The target is a DUF2190 domain-containing protein.

Target sequence: MPANTLLVVTPAEEISSKKIDVGSKVKFVTIGDITEQGAVVIPRGSMVSGDITFKTGKAIGGKSGKFEVAFRTVQVRGTEYALTGVHRQEGKGNTAAALLGSILVSGRSAVMKPGDEGRAFTAAPIPY

Starting binder: SPPEFSPFDRDYIRLAENAARRGRRRNFLQIMQAWLEQNPDYKDDEEGRAVLRRFMELLLRMLQ

This is the structural model for those sequences.
């Protein structure tokens, strides 16, 4: 399996900008089997580790919180393989802030739930 | 001079360069799509426009 291969992942548990800080470790799982020439190289449900590398809180004027996850490894049959790729999660904008033009309205925290998709990429070839 | 790319944008540019260098067109499009989905307001700042310009340069080279 060549480097740069796309893995679609979803968080194992809810990730919220309220509950995490830069340096927090987060867990993801692969959503589907990743195949090469008909062989399953990375089975669905394989554990992916990521680090929180950036966050901001919600702000006045309806600006929403953000966080970024850097994907680090995927575990395949007991061996960890390096990943790259960053997922940016944003909270929803506050429509009331847009309509009112008011600095008194705060945006929403960033939340990534199980079922929400992230995109990681293999950093090097993975044997199969 | 153009602004320095964020770590987020540099990672995507590197992935796109790798795909382009290897002639992997589908992989390139997956990378560009992933970036665009996470940066819907790219046209509102110089860094976002610069990233897209880099993607278009790489795409054009691959089509030749």
């Amino acid at each position: 399996m060549p480097a740069n291969t796309l893995l679609v992942v979803t968080p194992a548990e809810e990730i919220s900008s309220k509950k995490i800080d830069v340096g927090s470790k987060v867990k993801f799982v692969t959503i589907g089997d990743i195949t090469e020439q008909g062989a399953v190289v990375i089975p669905r449900g394989s554990m992916v580790s990521g680090d929180i590398t950036f966050k901001t809180g919600k702000a006045i004027g309806g600006k929403s919180g953000k966080f970024e996850v850097a994907f680090r490894t995927v575990q395949v049959r007991g061996t960890e393989y390096a990943l790259t790729g960053v997922h940016r999660q944003e909270g929803k904008g506050n429509t009331a802030a847009a309509l009112l033009g008011s600095i008194l309205v705060s945006g929403r925290s960033a939340v990534m739930k199980p079922g929400d998709e992230g995109r990681a990429f293999t950093a090097a070839p993975i044997p199969y | 001079s153009p602004p320095e790319f964020s770590p987020f944008d540099r990672d995507y540019i590197r992935l796109a360069e790798n795909a382009a260098r290897r002639g992997r067109r589908r992989n390139f499009l997956q990378i560009m799509q992933a970036w665009l989905e996470q940066n819907p307001d790219y046209k509102d700042d110089e860094e976002g426009r610069a990233v897209l310009r880099r993607f278009m340069e790489l795409l054009l080279r691959m089509l030749q």

Every structure and outcome here came from computational prediction of the binding interface, and nothing was measured.

## Variant 1

With asparagine in place of the binder's Asp11, histidine in place of Tyr12, phenylalanine in place of Leu15 and leucine in place of Arg24, this variant came out behind in the prediction. Neither it nor the starting design could be placed reliably on the target, so contacts offered no explanation. The start remained the reference, the best design so far.

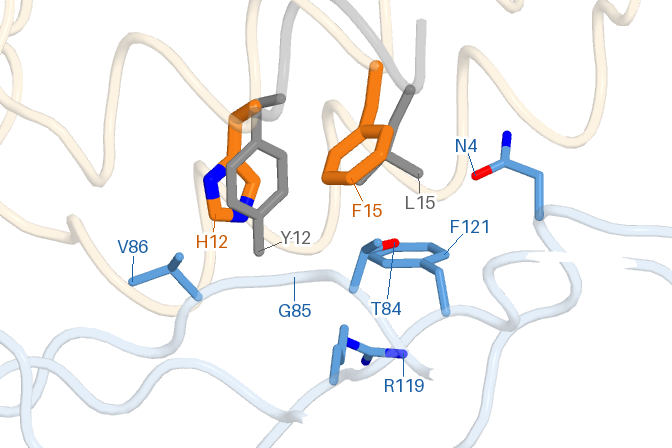
Phe15 and His12 near target Thr84, Val86 and Phe121, with old side chains gray, new ones orange and target residues blue. Each close-up shows one of several predicted models, with close polar atoms joined by dashes; the text follows the consensus of the predictions, so the two can differ.

## Variant 2

Glutamate in place of Asp11 and arginine in place of Leu60 put the prediction far ahead. The binder now had a credible placement, with Glu11 hydrogen-bonding to the target's Gly85 backbone and resting against Gly85 and Val86. Glutamate's extra carbon plausibly supplied the reach, although Arg60, which made no lasting contact, may have contributed. Both swaps entered the reference.

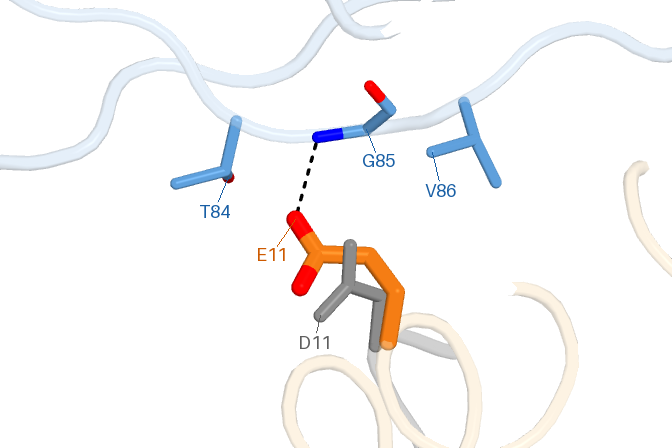
Glutamate in place of Asp11, beside target Thr84, Gly85 and Val86.

## Variant 3

Leucine in place of Arg14 and glutamine in place of Ala34 were expected to make a far weaker binder. The old residues had only grazed target Thr84 and Arg119, respectively, which hardly explained why the binder's placement became uncertain.

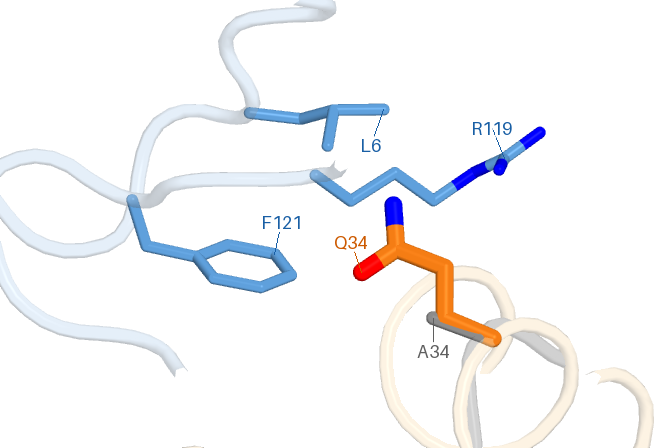
Glutamine in place of Ala34, overlaid on the reference pose near target Leu6, Arg119 and Phe121.

## Variant 4

Next came histidine in place of Phe8, glutamine in place of Glu11, leucine in place of Arg14 and methionine in place of Leu15, and the prediction fell far behind. No dependable pose emerged. Phe8 had lain against target Glu68, Val86 and Arg88, and a more polar ring may have suited them less, but no swap was isolated.

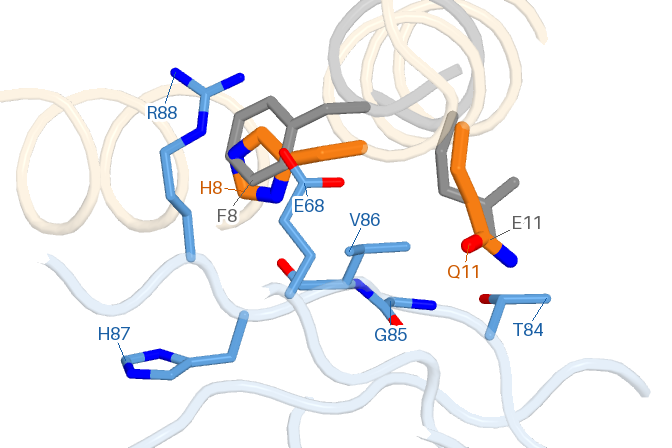
The swaps to His8 and Gln11, with target Glu68, Gly85, Val86 and Arg88.

## Variant 5

A variant with histidine in place of Leu15 and lysine in place of Ala34 was expected to bind far more weakly. It had no clear placement. Leu15 had touched target Phe121, a ring that probably preferred a nonpolar partner, and lysine may have been repelled by target Arg119.

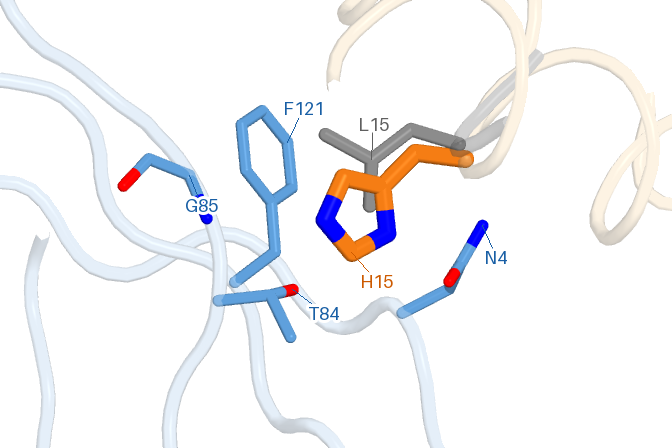
Histidine in place of Leu15, overlaid on the reference pose near target Thr84 and Phe121.

## Variant 6

Leucine in place of Arg24 and tyrosine in place of Ala34 came out far behind in the prediction. Tyr34 gained hydrogen bonds to the target's His87 and Arg119 backbone. However, Leu24 lost arginine's hold on target Pro2 and Ala3, while binder Tyr12 and Gln30 lost their packing. Those losses apparently outweighed the gains.

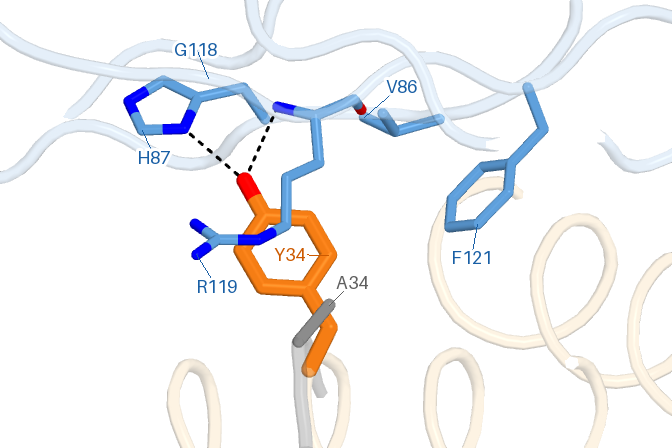
Tyrosine in place of Ala34, with target His87, Arg119 and Phe121.

## Variant 7

With glutamate in place of Arg14 and isoleucine in place of Leu15, predicted binding was far weaker. Ile15 sat against target Thr84 and Phe121, but Glu14 found no steady partner. Target Asn4 lost hydrogen bonds to the binder's Asn27 and position 15 backbone, a possible cause.

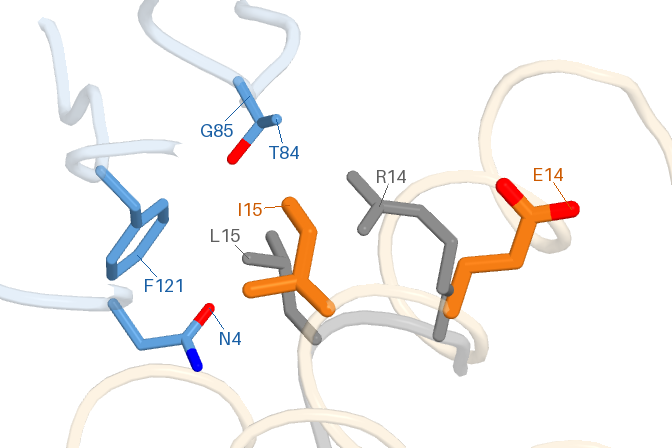
The swaps to Ile15 and Glu14, with target Asn4, Thr84 and Phe121.

## Variant 8

This variant carried methionine in place of Leu15, serine in place of Asn18, glutamine in place of Arg24 and arginine in place of Met56. It was expected to be a far stronger binder.

Met15 spread across target Thr84, Gly85 and Phe121. Ser18 and Gln24 both hydrogen-bonded to target Asn4, though binder Asn27 stopped doing so, and Gln24 preserved the bond to the target's Ala3 backbone. Arg56 stayed clear. Asn4's amide can both donate and accept hydrogen bonds, so these polar partners plausibly helped. All four swaps joined the reference.

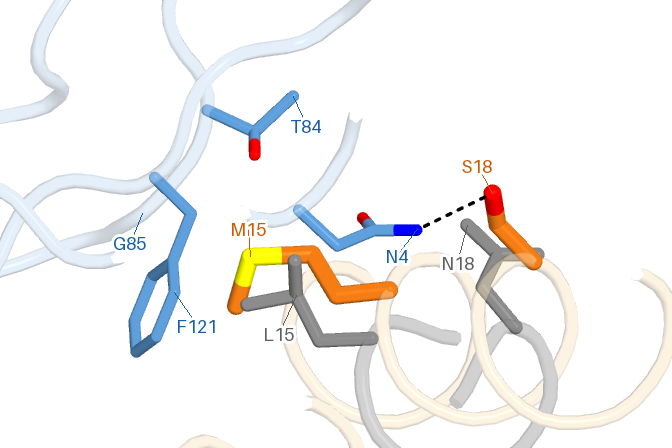
The swaps to Met15 and Ser18, with target Asn4, Thr84, Gly85 and Phe121.

## Variant 9

Leucine in place of Met15, asparagine in place of Ser18, valine in place of Ala34 and methionine in place of Arg56 left the variant behind in the prediction. Asn18 still bonded to target Asn4, but Leu15 missed target Gly85 and binder Arg22 lost its packing against target Ala3, suggesting a looser fit.

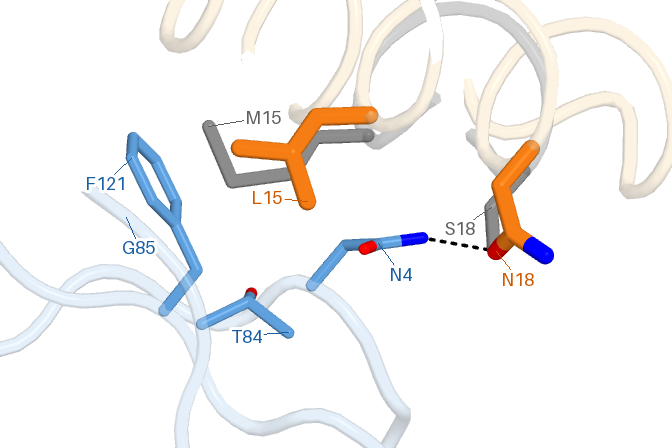
The swaps to Leu15 and Asn18, with target Asn4, Gly85 and Phe121.

## Variant 10

Isoleucine in place of Met15 and methionine in place of Leu52 came out ahead in the prediction, and both passed into the reference. Contacts did not explain this: Ile15 kept only target Thr84 and Phe121, Met52 had no steady partner, and some packing elsewhere disappeared. Isoleucine's presence here cast suspicion on Glu14 in variant 7.

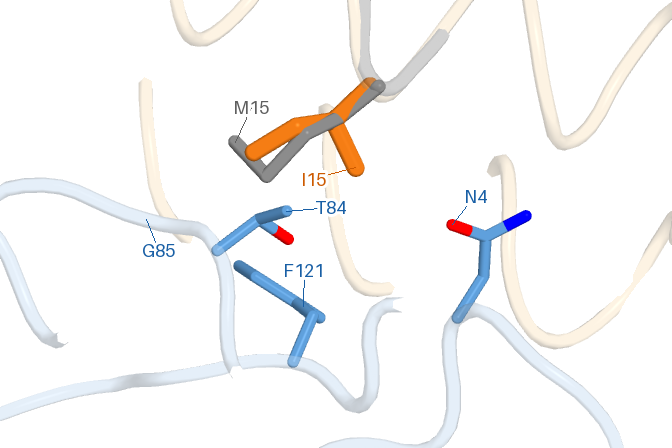
Isoleucine in place of Met15, beside target Thr84 and Phe121.

## Variant 11

Proline in place of the binder's Glu4, glutamine in place of Arg22, arginine in place of Gln24 and tyrosine in place of Leu59 gave a much weaker predicted binder. Arg24 reached target Pro2 but lacked glutamine's bond to target Asn4. Binder Ala19 and Asn27 also lost contacts with that end of the target, which probably mattered.

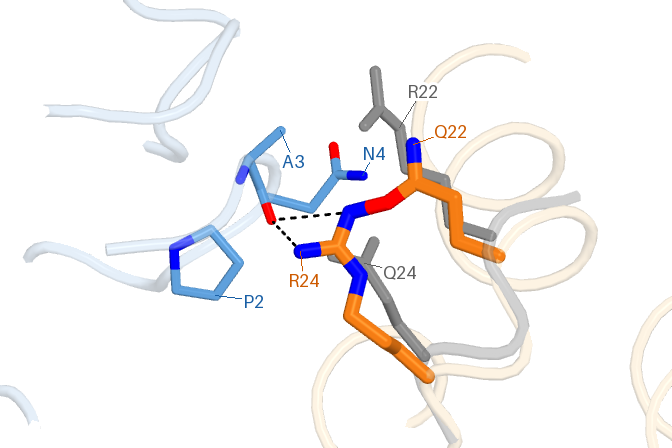
The swaps to Arg24 and Gln22, with target Pro2, Ala3 and Asn4.

## Variant 12

With tyrosine in place of Phe8, tryptophan in place of Tyr12, leucine in place of Gln24 and glutamine in place of Glu37, the prediction dropped far behind. The placement was unreliable. Leucine cannot form side-chain hydrogen bonds, and glutamine cannot reproduce Glu37's salt bridge to target Arg119. Either loss, or the bulkier aromatics, could have been responsible.

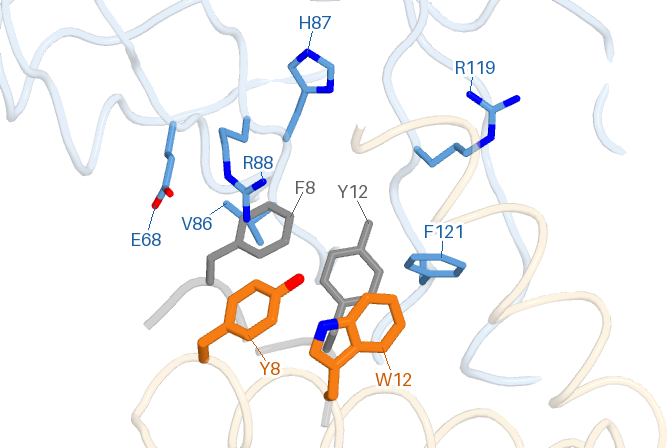
The swaps to Tyr8 and Trp12, overlaid on the reference pose near target Glu68, Val86 and Arg88.

## Variant 13

Methionine in place of Phe8, leucine in place of Ile15, glycine in place of Arg22 and isoleucine in place of Leu36 were expected to weaken binding greatly. Contacts revealed little, since positions 8 and 15 kept their partners. Perhaps the flat ring fitted better, or glycine destabilized the first helix.

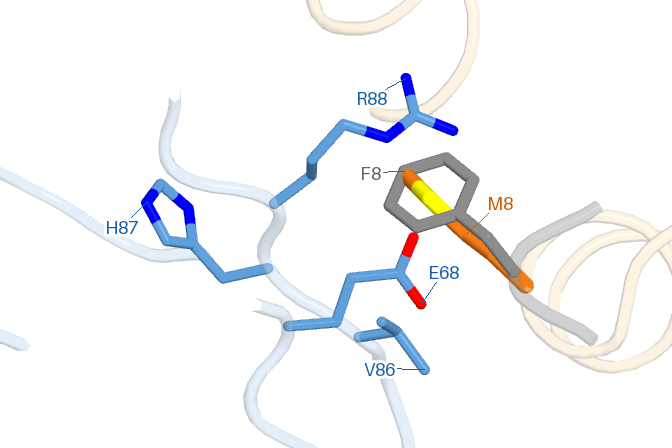
Methionine in place of Phe8, with target Glu68, Val86 and Arg88.

## Variant 14

Glycine in place of Gln24 and tyrosine in place of Asn27 finished far behind in the prediction. Both original amides had hydrogen-bonded to target Ala3 and Asn4. Without them no trustworthy pose appeared, suggesting that at least one served as an anchor.

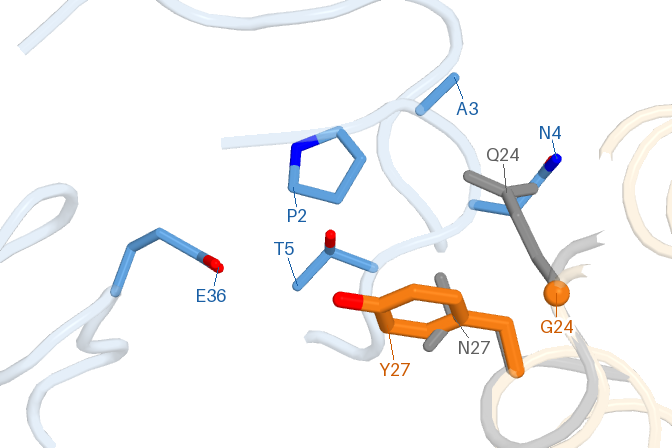
The swaps to Tyr27 and Gly24, with target Pro2, Ala3 and Asn4.

## Variant 15

With valine in place of both Arg14 and Ile15, a far weaker binder was expected. Val14 lost a marginal touch on target Thr84, while Val15 still met target Thr84 and Phe121. Such small contact changes explained little, though valine's smaller size and poor helix preference may have counted.

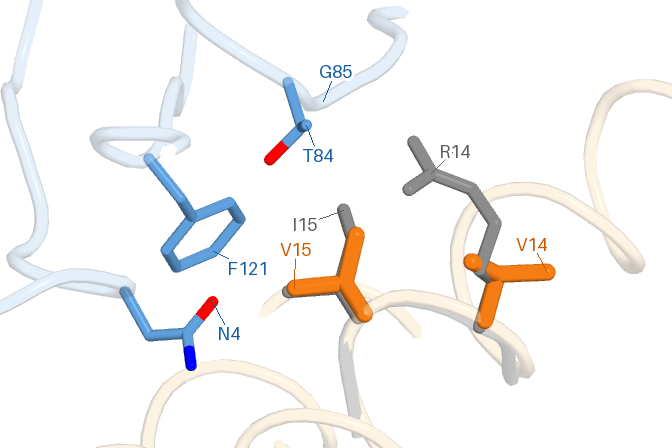
The swaps to Val14 and Val15, with target Thr84 and Phe121.

## Variant 16

Arginine in place of Phe8 and threonine in place of Gln38 sent the prediction far behind. Arg8 kept the same neighbors but brought positive charge close to target Arg88, while Thr38 lost glutamine's hydrogen bonds to that residue. Both effects plausibly hurt.

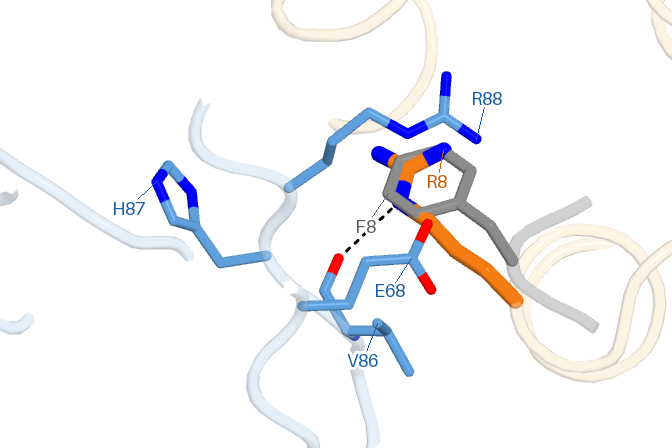
Arginine in place of Phe8, with target Glu68, Val86 and Arg88.

## Variant 17

This variant had alanine in place of Phe8, methionine in place of Tyr12, tyrosine in place of Ala34 and glutamate in place of Asn39. Its predicted binding was much weaker. Ala8 reached only target Val86, and Met12 lost the hydrogen bond to that residue's backbone. Glu39 traded a bond to target Arg88 for likely repulsion from target Glu90. Tyr34 again bonded to target His87 without rescuing the design.

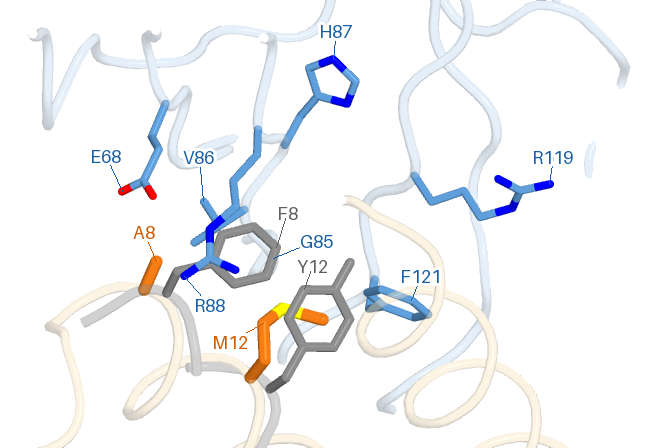
The swaps to Ala8 and Met12, with target Glu68, Val86 and Arg88.

## Variant 18

Tryptophan in place of Glu11 and glutamine in place of Ala19 came out far behind in the prediction. No convincing placement remained. Glu11 had fitted against target Gly85 and Ala19 against target Asn4, so larger side chains may have crowded either spot.

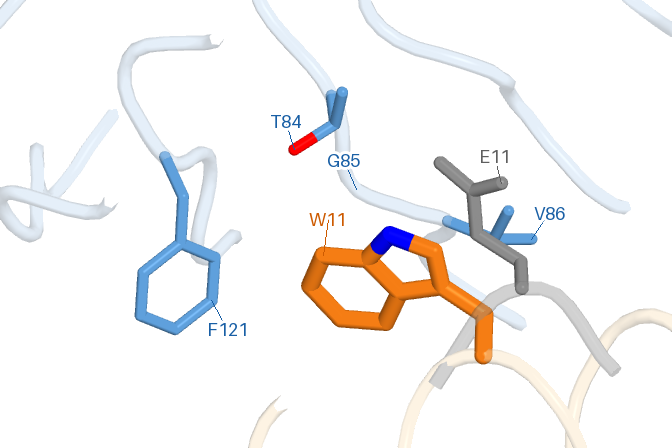
Tryptophan in place of Glu11, with target Thr84, Gly85 and Val86.

## What the target wanted

The best design was variant 10, expected to be a far stronger binder than the start. It carried forward Glu11, Ile15, Ser18, Gln24, Met52, Arg56 and Arg60.

Final binder: SPPEFSPFDREYIRIAESAARRGQRRNFLQIMQAWLEQNPDYKDDEEGRAVMRRFRELLRRMLQ

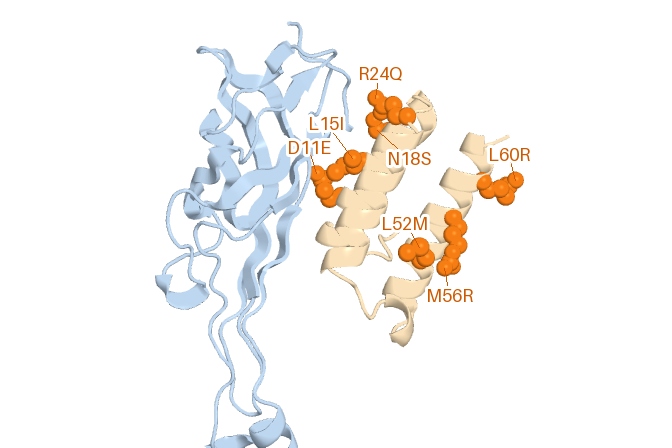
The final complex, with the target pale blue, the binder pale orange and side chains that differ from the start as orange spheres.

Because swaps always came in groups, the preferences of single positions remained inferences. Along the binder's first helix, the predictions favored phenylalanine at 8 against target Glu68, Val86 and Arg88, with glutamate at 11 and tyrosine at 12 bonding to the target's Gly85 and Val86 backbone. At 15 they favored a medium-sized nonpolar side chain, isoleucine or methionine, against target Thr84 and Phe121.

Around target Ala3 and Asn4, they favored neutral hydrogen-bonding partners, the binder's Ser18, Gln24 and Asn27, alongside a small Ala19. Binder Gln30, Ile31 and Ala34 added packing, Glu37 paired with target Arg119, and binder Gln38 and Asn39 bonded to target Arg88.

The predictions went against designs that replaced Phe8 or Arg14, enlarged Ala34, put tryptophan at 11, removed the hydrogen-bonding side chain at 24, or brought like charges near target Arg88 or Glu90.